Side-chain changes in a minibinder against a DUF7660 protein

The target is a bacterial DUF7660 domain-containing protein, and the sequence used here may be just one domain of it. The site spans several helices and the loops beside them, including the end of the chain.

Target sequence: MANNMELHELLDRVEDSATFLEFARALEKDKAANSGEWQNTTIEDFLESAISWAQSSDFGLRQGLEPSNPWQQFAVFLYCGKIYE

Starting minibinder, 93 residues: DEYRREFRERVEEELERYREKIEALGEPGREFVRILRENVDTVAEVYREHRIRRGKPPRVLSLRTIILFLFDMFRDDPETARVLRAAFRAVLR

Predicted complex (target, then binder):
């Protein structure tokens, strides 16, 4: 049943390397299963979008992420590679 | 013009989707809705220009993503940022 959690639910739980990898694995499976729903389907576009988000948001700190939880900042970076447009 | 209409329609659909969670916030939720509605056209235009600079067609956005653009627009306004954080957490689940 843990594998049925939505990406945003796993993202909210990220606090260390183990929960980060759990999110990253789910993101990988999401690309394989739902590629047509991704905003960015090439590695180049994925990275460009994640970087654009990071630069414009102070790596999420202006959007409420905590400096004490860099694992979640990294996870949101990856998530924005999928959804940031 | 068609893009703006579609963007506004998606915003109203998303507000209805999250209505109970936003109402549960009380005054911050009402303030969020006011901020969103006052700025929906600006967000749509900022996003369209953002996509043009990157060589990509614009799309209509989910509420989660719209809030990220609102954070960018109001990054130097801590009272508005507080309201946006409350709304974001409510729609993030």
């Amino acid at each position: 049943m843990a594998n049925n959690m939505e990406l945003h639910e796993l993202l909210d739980r990220v606090e260390d390397s183990a929960t980060f990898l759990e999110f990253a694995r789910a993101l990988e499976k999401d690309k394989a299963a739902n590629s047509g729903e991704w905003q960015n389907t090439t590695i180049e576009d994925f990275l460009e979008s994640a970087i654009s988000w990071a630069q414009s948001s102070d790596f999420g700190l202006r959007q409420g992420l905590e400096p004490s939880n860099p694992w979640q900042q990294f996870a949101v970076f990856l998530y924005c590679g999928k959804i940031y447009e | 013009d068609e893009y703006r209409r579609e963007f506004r329609e998606r915003v109203e659909e998303e507000l209805e989707r999250y209505r109970e969670k936003i109402e549960a916030l009380g005054e911050p939720g009402r303030e969020f809705v006011r901020i969103l509605r006052e700025n929906v056209d600006t967000v749509a235009e900022v996003y369209r220009e953002h996509r043009i600079r990157r060589g990509k067609p614009p799309r209509v956005l989910s509420l989660r993503t719209i809030i990220l653009f609102l954070f960018d627009m109001f990054r130097d306004d801590p009272e508005t940022a507080r309201v946006l954080r409350a709304a974001f957490r409510a729609v993030l689940r």

The helical part of the site includes target H8, D45, E48, S52, S57, R62, Q63, Y79 and I83, while Y84 and E85 form the tail. All structures and binding outcomes here are computed, not measured, and reflect how a structure prediction model rates each variant's interface.

Changes always refer to binder residues, and each round builds on the current lead. At first this is the starting design, which the model cannot place on the target with confidence.

1. R54H in helix 2 and R85Q in helix 4 together decrease predicted affinity. Neither this variant nor the start has a reliable pose, so contacts cannot explain the result. Losing positive charge may be unfavorable against an acidic target, but the effects of the two changes cannot be separated. Both arginines stay.

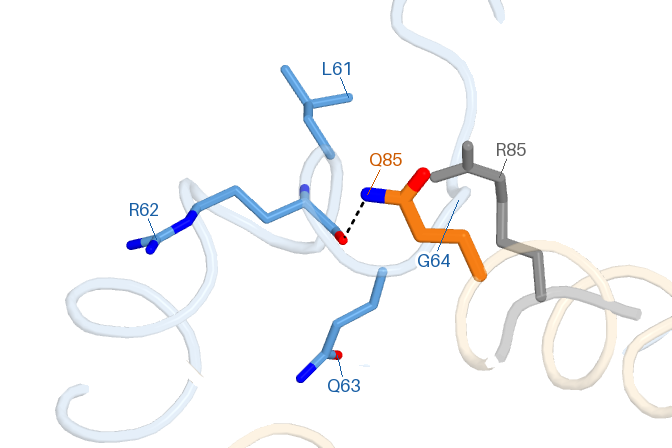
R85Q near target L61, R62, Q63 and G64, with the old side chain in gray, the new one in orange and target residues in blue. Throughout, dashed lines are the polar contacts of just the one model drawn; the description keeps to bonds found in a majority of the models.

2. F69Y, in helix 3, gives a poorer predicted binder. The change adds a hydroxyl to an aromatic ring, but the binder's placement is uncertain with either residue, leaving no structural explanation. The start remains the current lead.

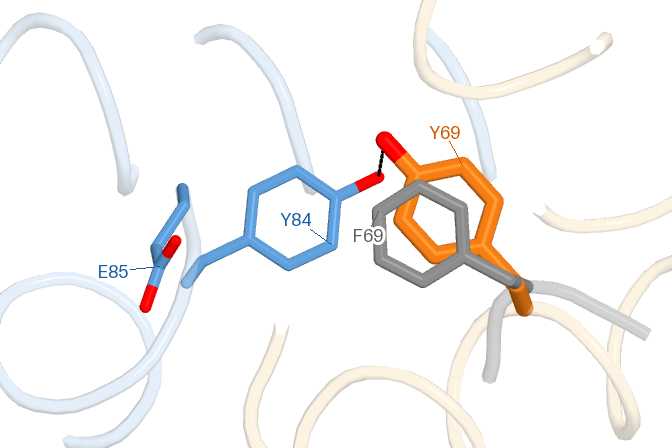
F69Y with target Y84 and E85.

3. R75S, in the loop after helix 3, is predicted to be helpful. The binder now takes a well-defined position, with S75 resting against target R62. An arginine here would bring a long, positive side chain toward another, so the small, neutral serine plausibly relieves repulsion or crowding. R75S is carried forward.

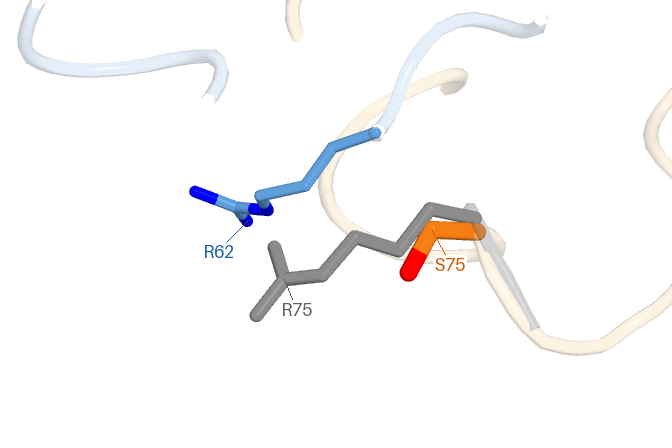
R75S beside target R62, with the old binder laid onto the new pose.

4. With F71L in helix 3, predicted affinity increases. Both phenylalanine and leucine lie against target Q63, so the contacts alone do not account for the gain. Leucine is still hydrophobic but less bulky, and may fit more easily beside the glutamine. This variant becomes the current lead.

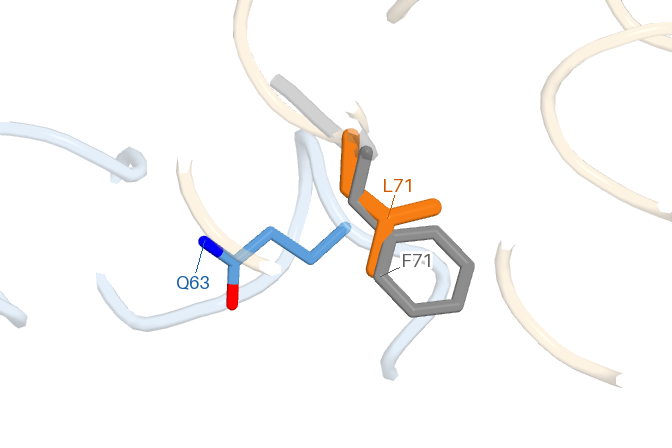
F71L beside target Q63.

5. The L68T variant, altered in helix 3, is predicted to bind more weakly. Like leucine, threonine makes a backbone hydrogen bond to target Q63 and touches target Y84. Contacts even appear elsewhere: binder R59 meets target E85, binder T65 hydrogen-bonds to the E85 backbone, and the backbone of binder R93 bonds to target K82. A likely reason for the decline is that a short, polar side chain replaces leucine's hydrophobic surface poorly. L68 stays.

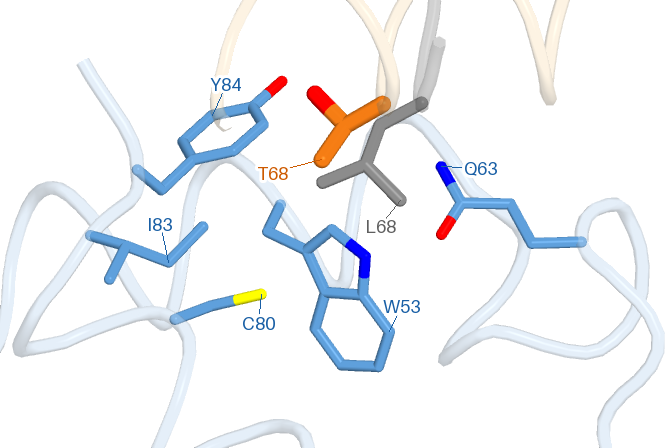
L68T among target W53, Q63, C80, I83 and Y84.

6. H50Y and R54H, both in helix 2, sharply decrease predicted affinity. In the current lead, H50 hydrogen-bonds to target Y84. Binder R54 forms a salt bridge with target E48 and hydrogen-bonds to target S52 and the E85 backbone. The variant has no dependable pose. Histidine lacks arginine's reach and steady charge, and tyrosine may be too large at position 50, so either change could be responsible. Neither is kept.

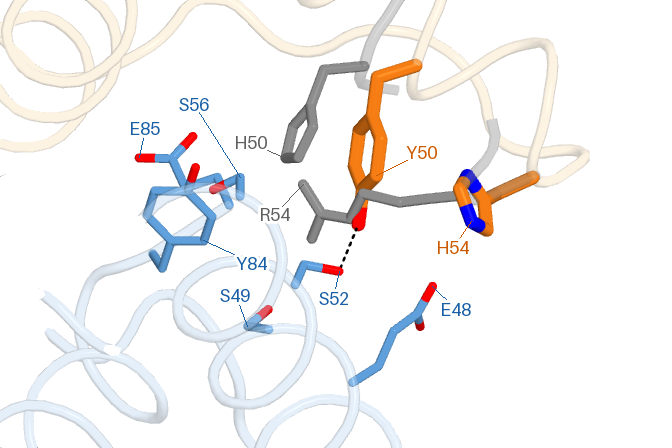
R54H and H50Y with target E48, S49, S52, S56, Y84 and E85.

7. L68G, in helix 3, makes a far poorer predicted binder. Leucine's backbone bond to target Q63 and its packing against target Y84 give way to a complex that the model cannot settle. Glycine removes the side chain and also tends to destabilize helices. Taken with round 5, this suggests that the leucine side chain itself matters, and it is retained.

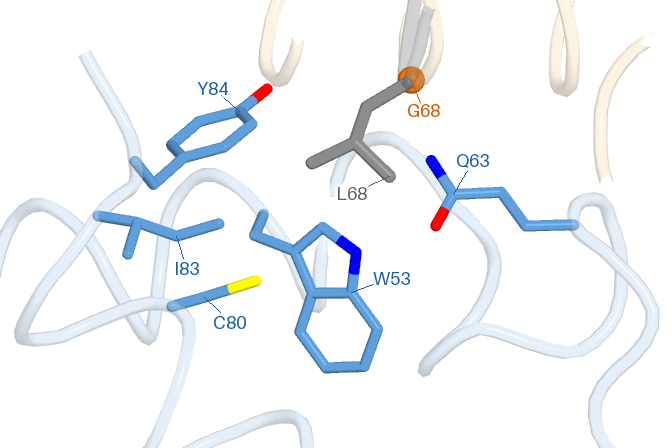
L68G among target W53, Q63, C80, I83 and Y84, with the variant laid onto the earlier design's pose.

8. R53K in helix 2 and T65S in helix 3 are predicted to be harmless, with no clear benefit. Neither arginine nor lysine at 53 holds a lasting contact with the target. Serine at 65 preserves threonine's hydrogen bond and packing with target E85, and adds a bond to the backbone of target I83. The shared hydroxyl probably explains the tolerance. The current lead is unchanged.

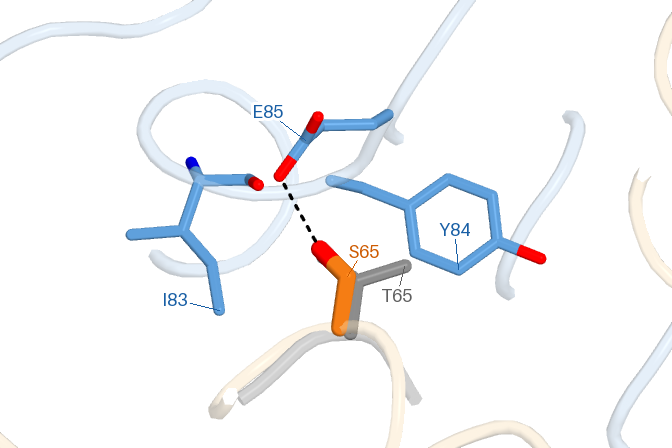
T65S with target I83, Y84 and E85.

9. V60K, in the loop between helices 2 and 3, leaves predicted affinity about the same. Valine only grazes target E85, and lysine does no more despite its complementary charge. Neighboring binder R59 gains hydrogen bonds to target N40 and the backbone of target Q39, to no evident advantage. The change is not carried forward.

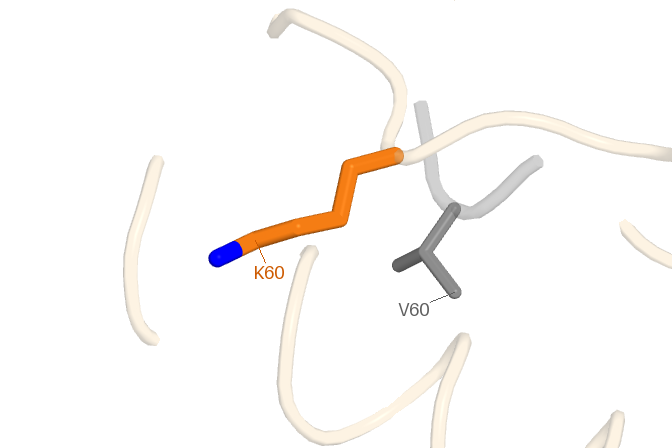
V60K, with no target residue close enough to be drawn.

10. Together, L68Y and L71Y in helix 3 are predicted to be very harmful. The leucines sit against target Y84 and Q63 respectively, whereas the double tyrosine variant cannot be placed reliably. Large, rigid rings may overcrowd this face of the helix. That would agree with the preference for leucine over phenylalanine in round 4, although neither change is isolated here. Both leucines stay.

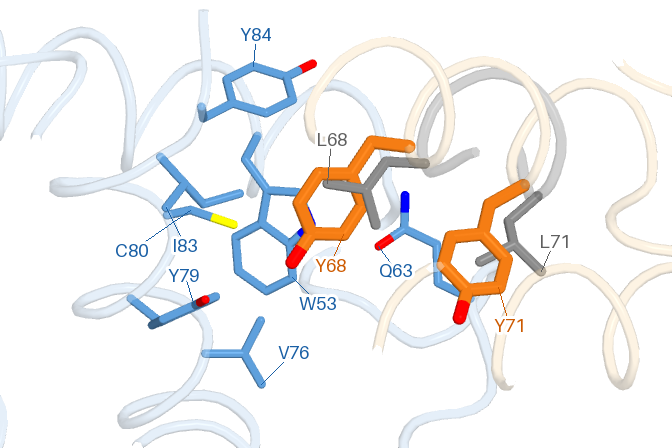
L68Y and L71Y among target W53, Q63, V76, Y79, C80, I83 and Y84.

11. Y47A in helix 2 and F69Y in helix 3 produce a far better predicted binder. Y47 lies against target E85 and hydrogen-bonds to its backbone, and alanine gives up these contacts. Y69 packs against target Y84 as phenylalanine does. Elsewhere, binder R59 comes to rest on target E85 and binder F88 on target I83.

Removing the bulky Y47 may let the target's tail settle differently, perhaps making room for the new hydroxyl at 69. F69Y alone is unfavorable in round 2, but on a different background, and Y47A is never tested alone, so the credit belongs to the pair. Both enter the current lead.

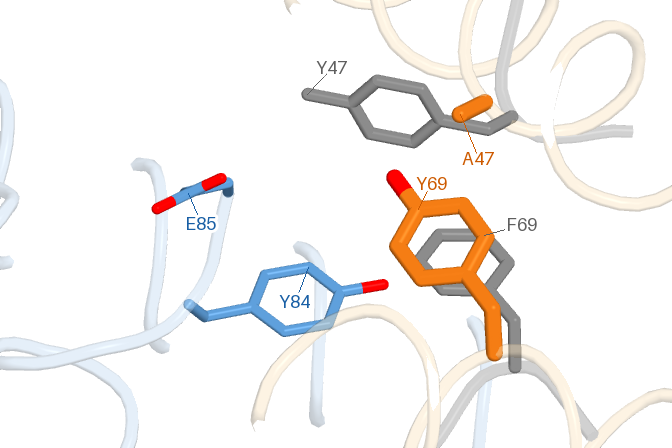
F69Y and Y47A with target Y84 and E85.

12. With D72A in helix 3, the design is predicted to bind much more weakly. Aspartate fits against target S57 and Q63 and hydrogen-bonds to Q63, while its backbone bonds to target R62. Alanine retains only the backbone bond. The loss points to the short, polar side chain as an anchor, and its negative charge may also suit the neighborhood of R62. D72 stays.

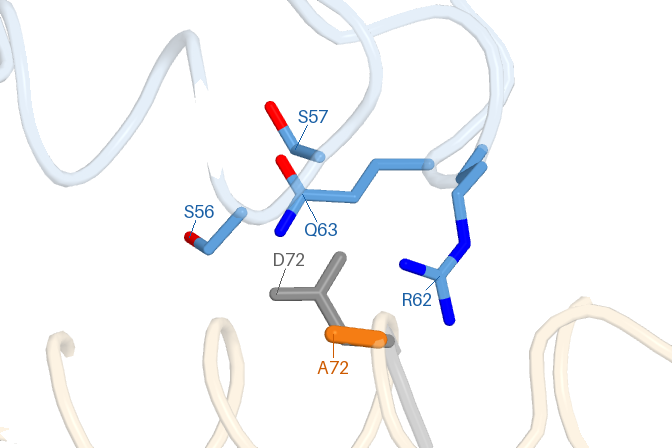
D72A with target S56, S57, R62 and Q63.

13. T80I, in helix 4, is predicted to be neutral. Neither residue engages the target consistently, which probably explains why trading a hydroxyl for more hydrocarbon matters so little. The current lead keeps T80.

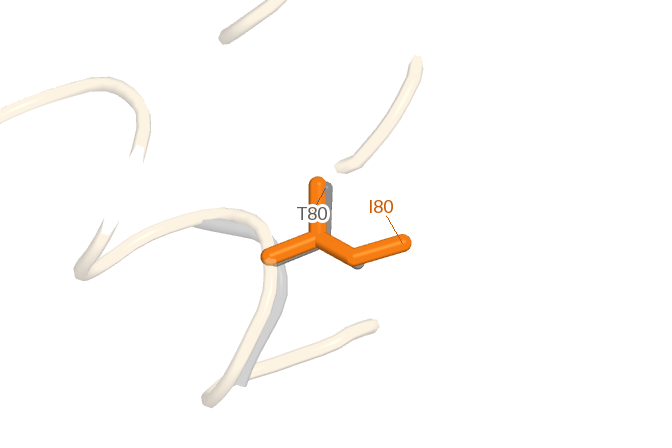
T80I, with no target residue near enough to appear.

14. Predicted affinity decreases with T65Q in helix 3. Both residues contact target Y84 and E85, but threonine's hydrogen bond to the backbone of target I83 is replaced by one to the E85 backbone. Binder R54 gains packing with target Y84, and binder D72 with target R62. Meanwhile binder R59 and Y69 lose their packing with target E85 and Y84 respectively, and binder R64 is no longer close to target K82. The longer glutamine seems to disturb a fit that suits a short hydroxyl side chain, and it is set aside.

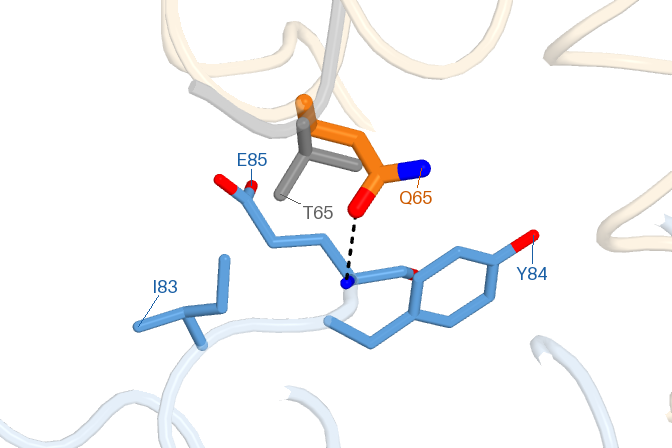
T65Q with target I83, Y84 and E85.

15. V60P in the loop before helix 3 and A87V in helix 4 make little difference to predicted affinity. Proline, like valine, only brushes target E85, and position 87 has no stable contact before or after. Binder R59 loses its packing against E85, which suggests that this contact is dispensable. Neither change is kept.

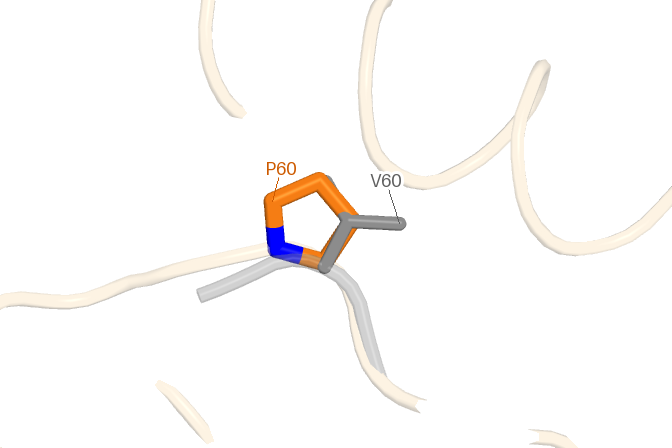
V60P, with no target residue within drawing distance.

16. With V60A in that same loop and R64P in helix 3, the design is predicted to bind more tightly. Position 60 remains at the fringe of target E85. R64 holds a positive charge close to target K82, and proline removes it while making only glancing contact with target I83. Binder H50 gains packing against target Y84, and binder F88 loses its contact with I83.

Relief of charge repulsion is a plausible cause, and proline is often well tolerated near the start of a helix. The indifference of position 60 in rounds 9 and 15 fits that reading, though a contribution from V60A cannot be excluded. Both changes are kept.

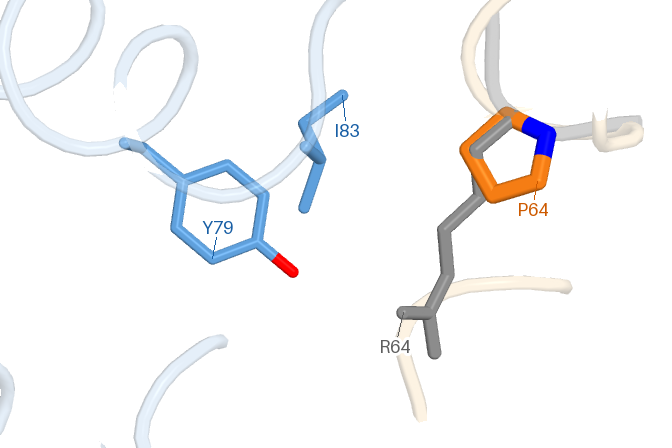
R64P with target Y79 and I83.

The best design of the series is the round 16 variant, which carries Y47A, V60A, R64P, F69Y, F71L and R75S. It is a far better predicted binder than the start, and its interface is modelled with confidence.

Final sequence: DEYRREFRERVEEELERYREKIEALGEPGREFVRILRENVDTVAEVAREHRIRRGKPPRALSLPTIILYLLDMFSDDPETARVLRAAFRAVLR

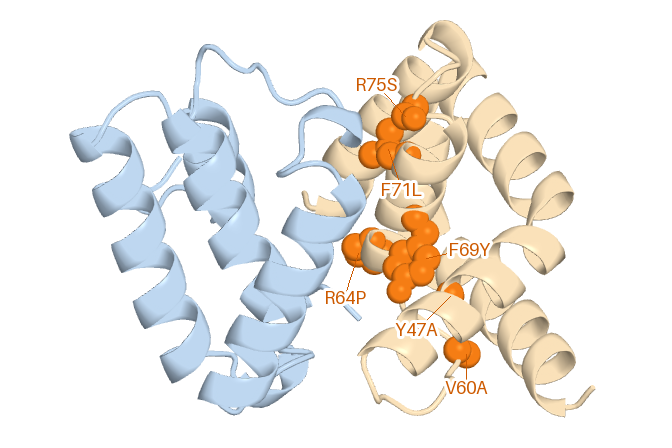
The whole final complex, with the target in pale blue, the binder in pale orange and side chains that differ from the start as orange spheres.

The predictions favor a binder that surrounds the target's tail, Y84 and E85, with close packing and hydrogen bonds. Binder H50, T65, L68 and Y69 lie against Y84. Binder R51, R54, T65 and Y69 bond to the E85 backbone, while S62 also bonds to E85 and R59 forms a salt bridge with it. Position 68 does best with leucine, and position 65 with a short hydroxyl side chain. Tyrosine at 69 is favored when paired with alanine at 47.

Around target S57, R62 and Q63, the favored binder residues are leucine at 71, aspartate at 72 and a small, neutral serine at 75. The acidic patch of target D45 and E48 is met by long, positive side chains, binder R54 and K56. At the edge of the site, binder L92 and R93 cover target H8, although no round tests them.

The predictions argue against arginine next to target R62 or K82, against shrinking binder L68 or D72, and against lengthening T65. They also disfavor aromatic bulk at 71, alone or together with 68, and the joint change of H50 to tyrosine and R54 to histidine. Binder positions 53, 60, 80 and 87 make little or no contact and appear to tolerate the changes tried.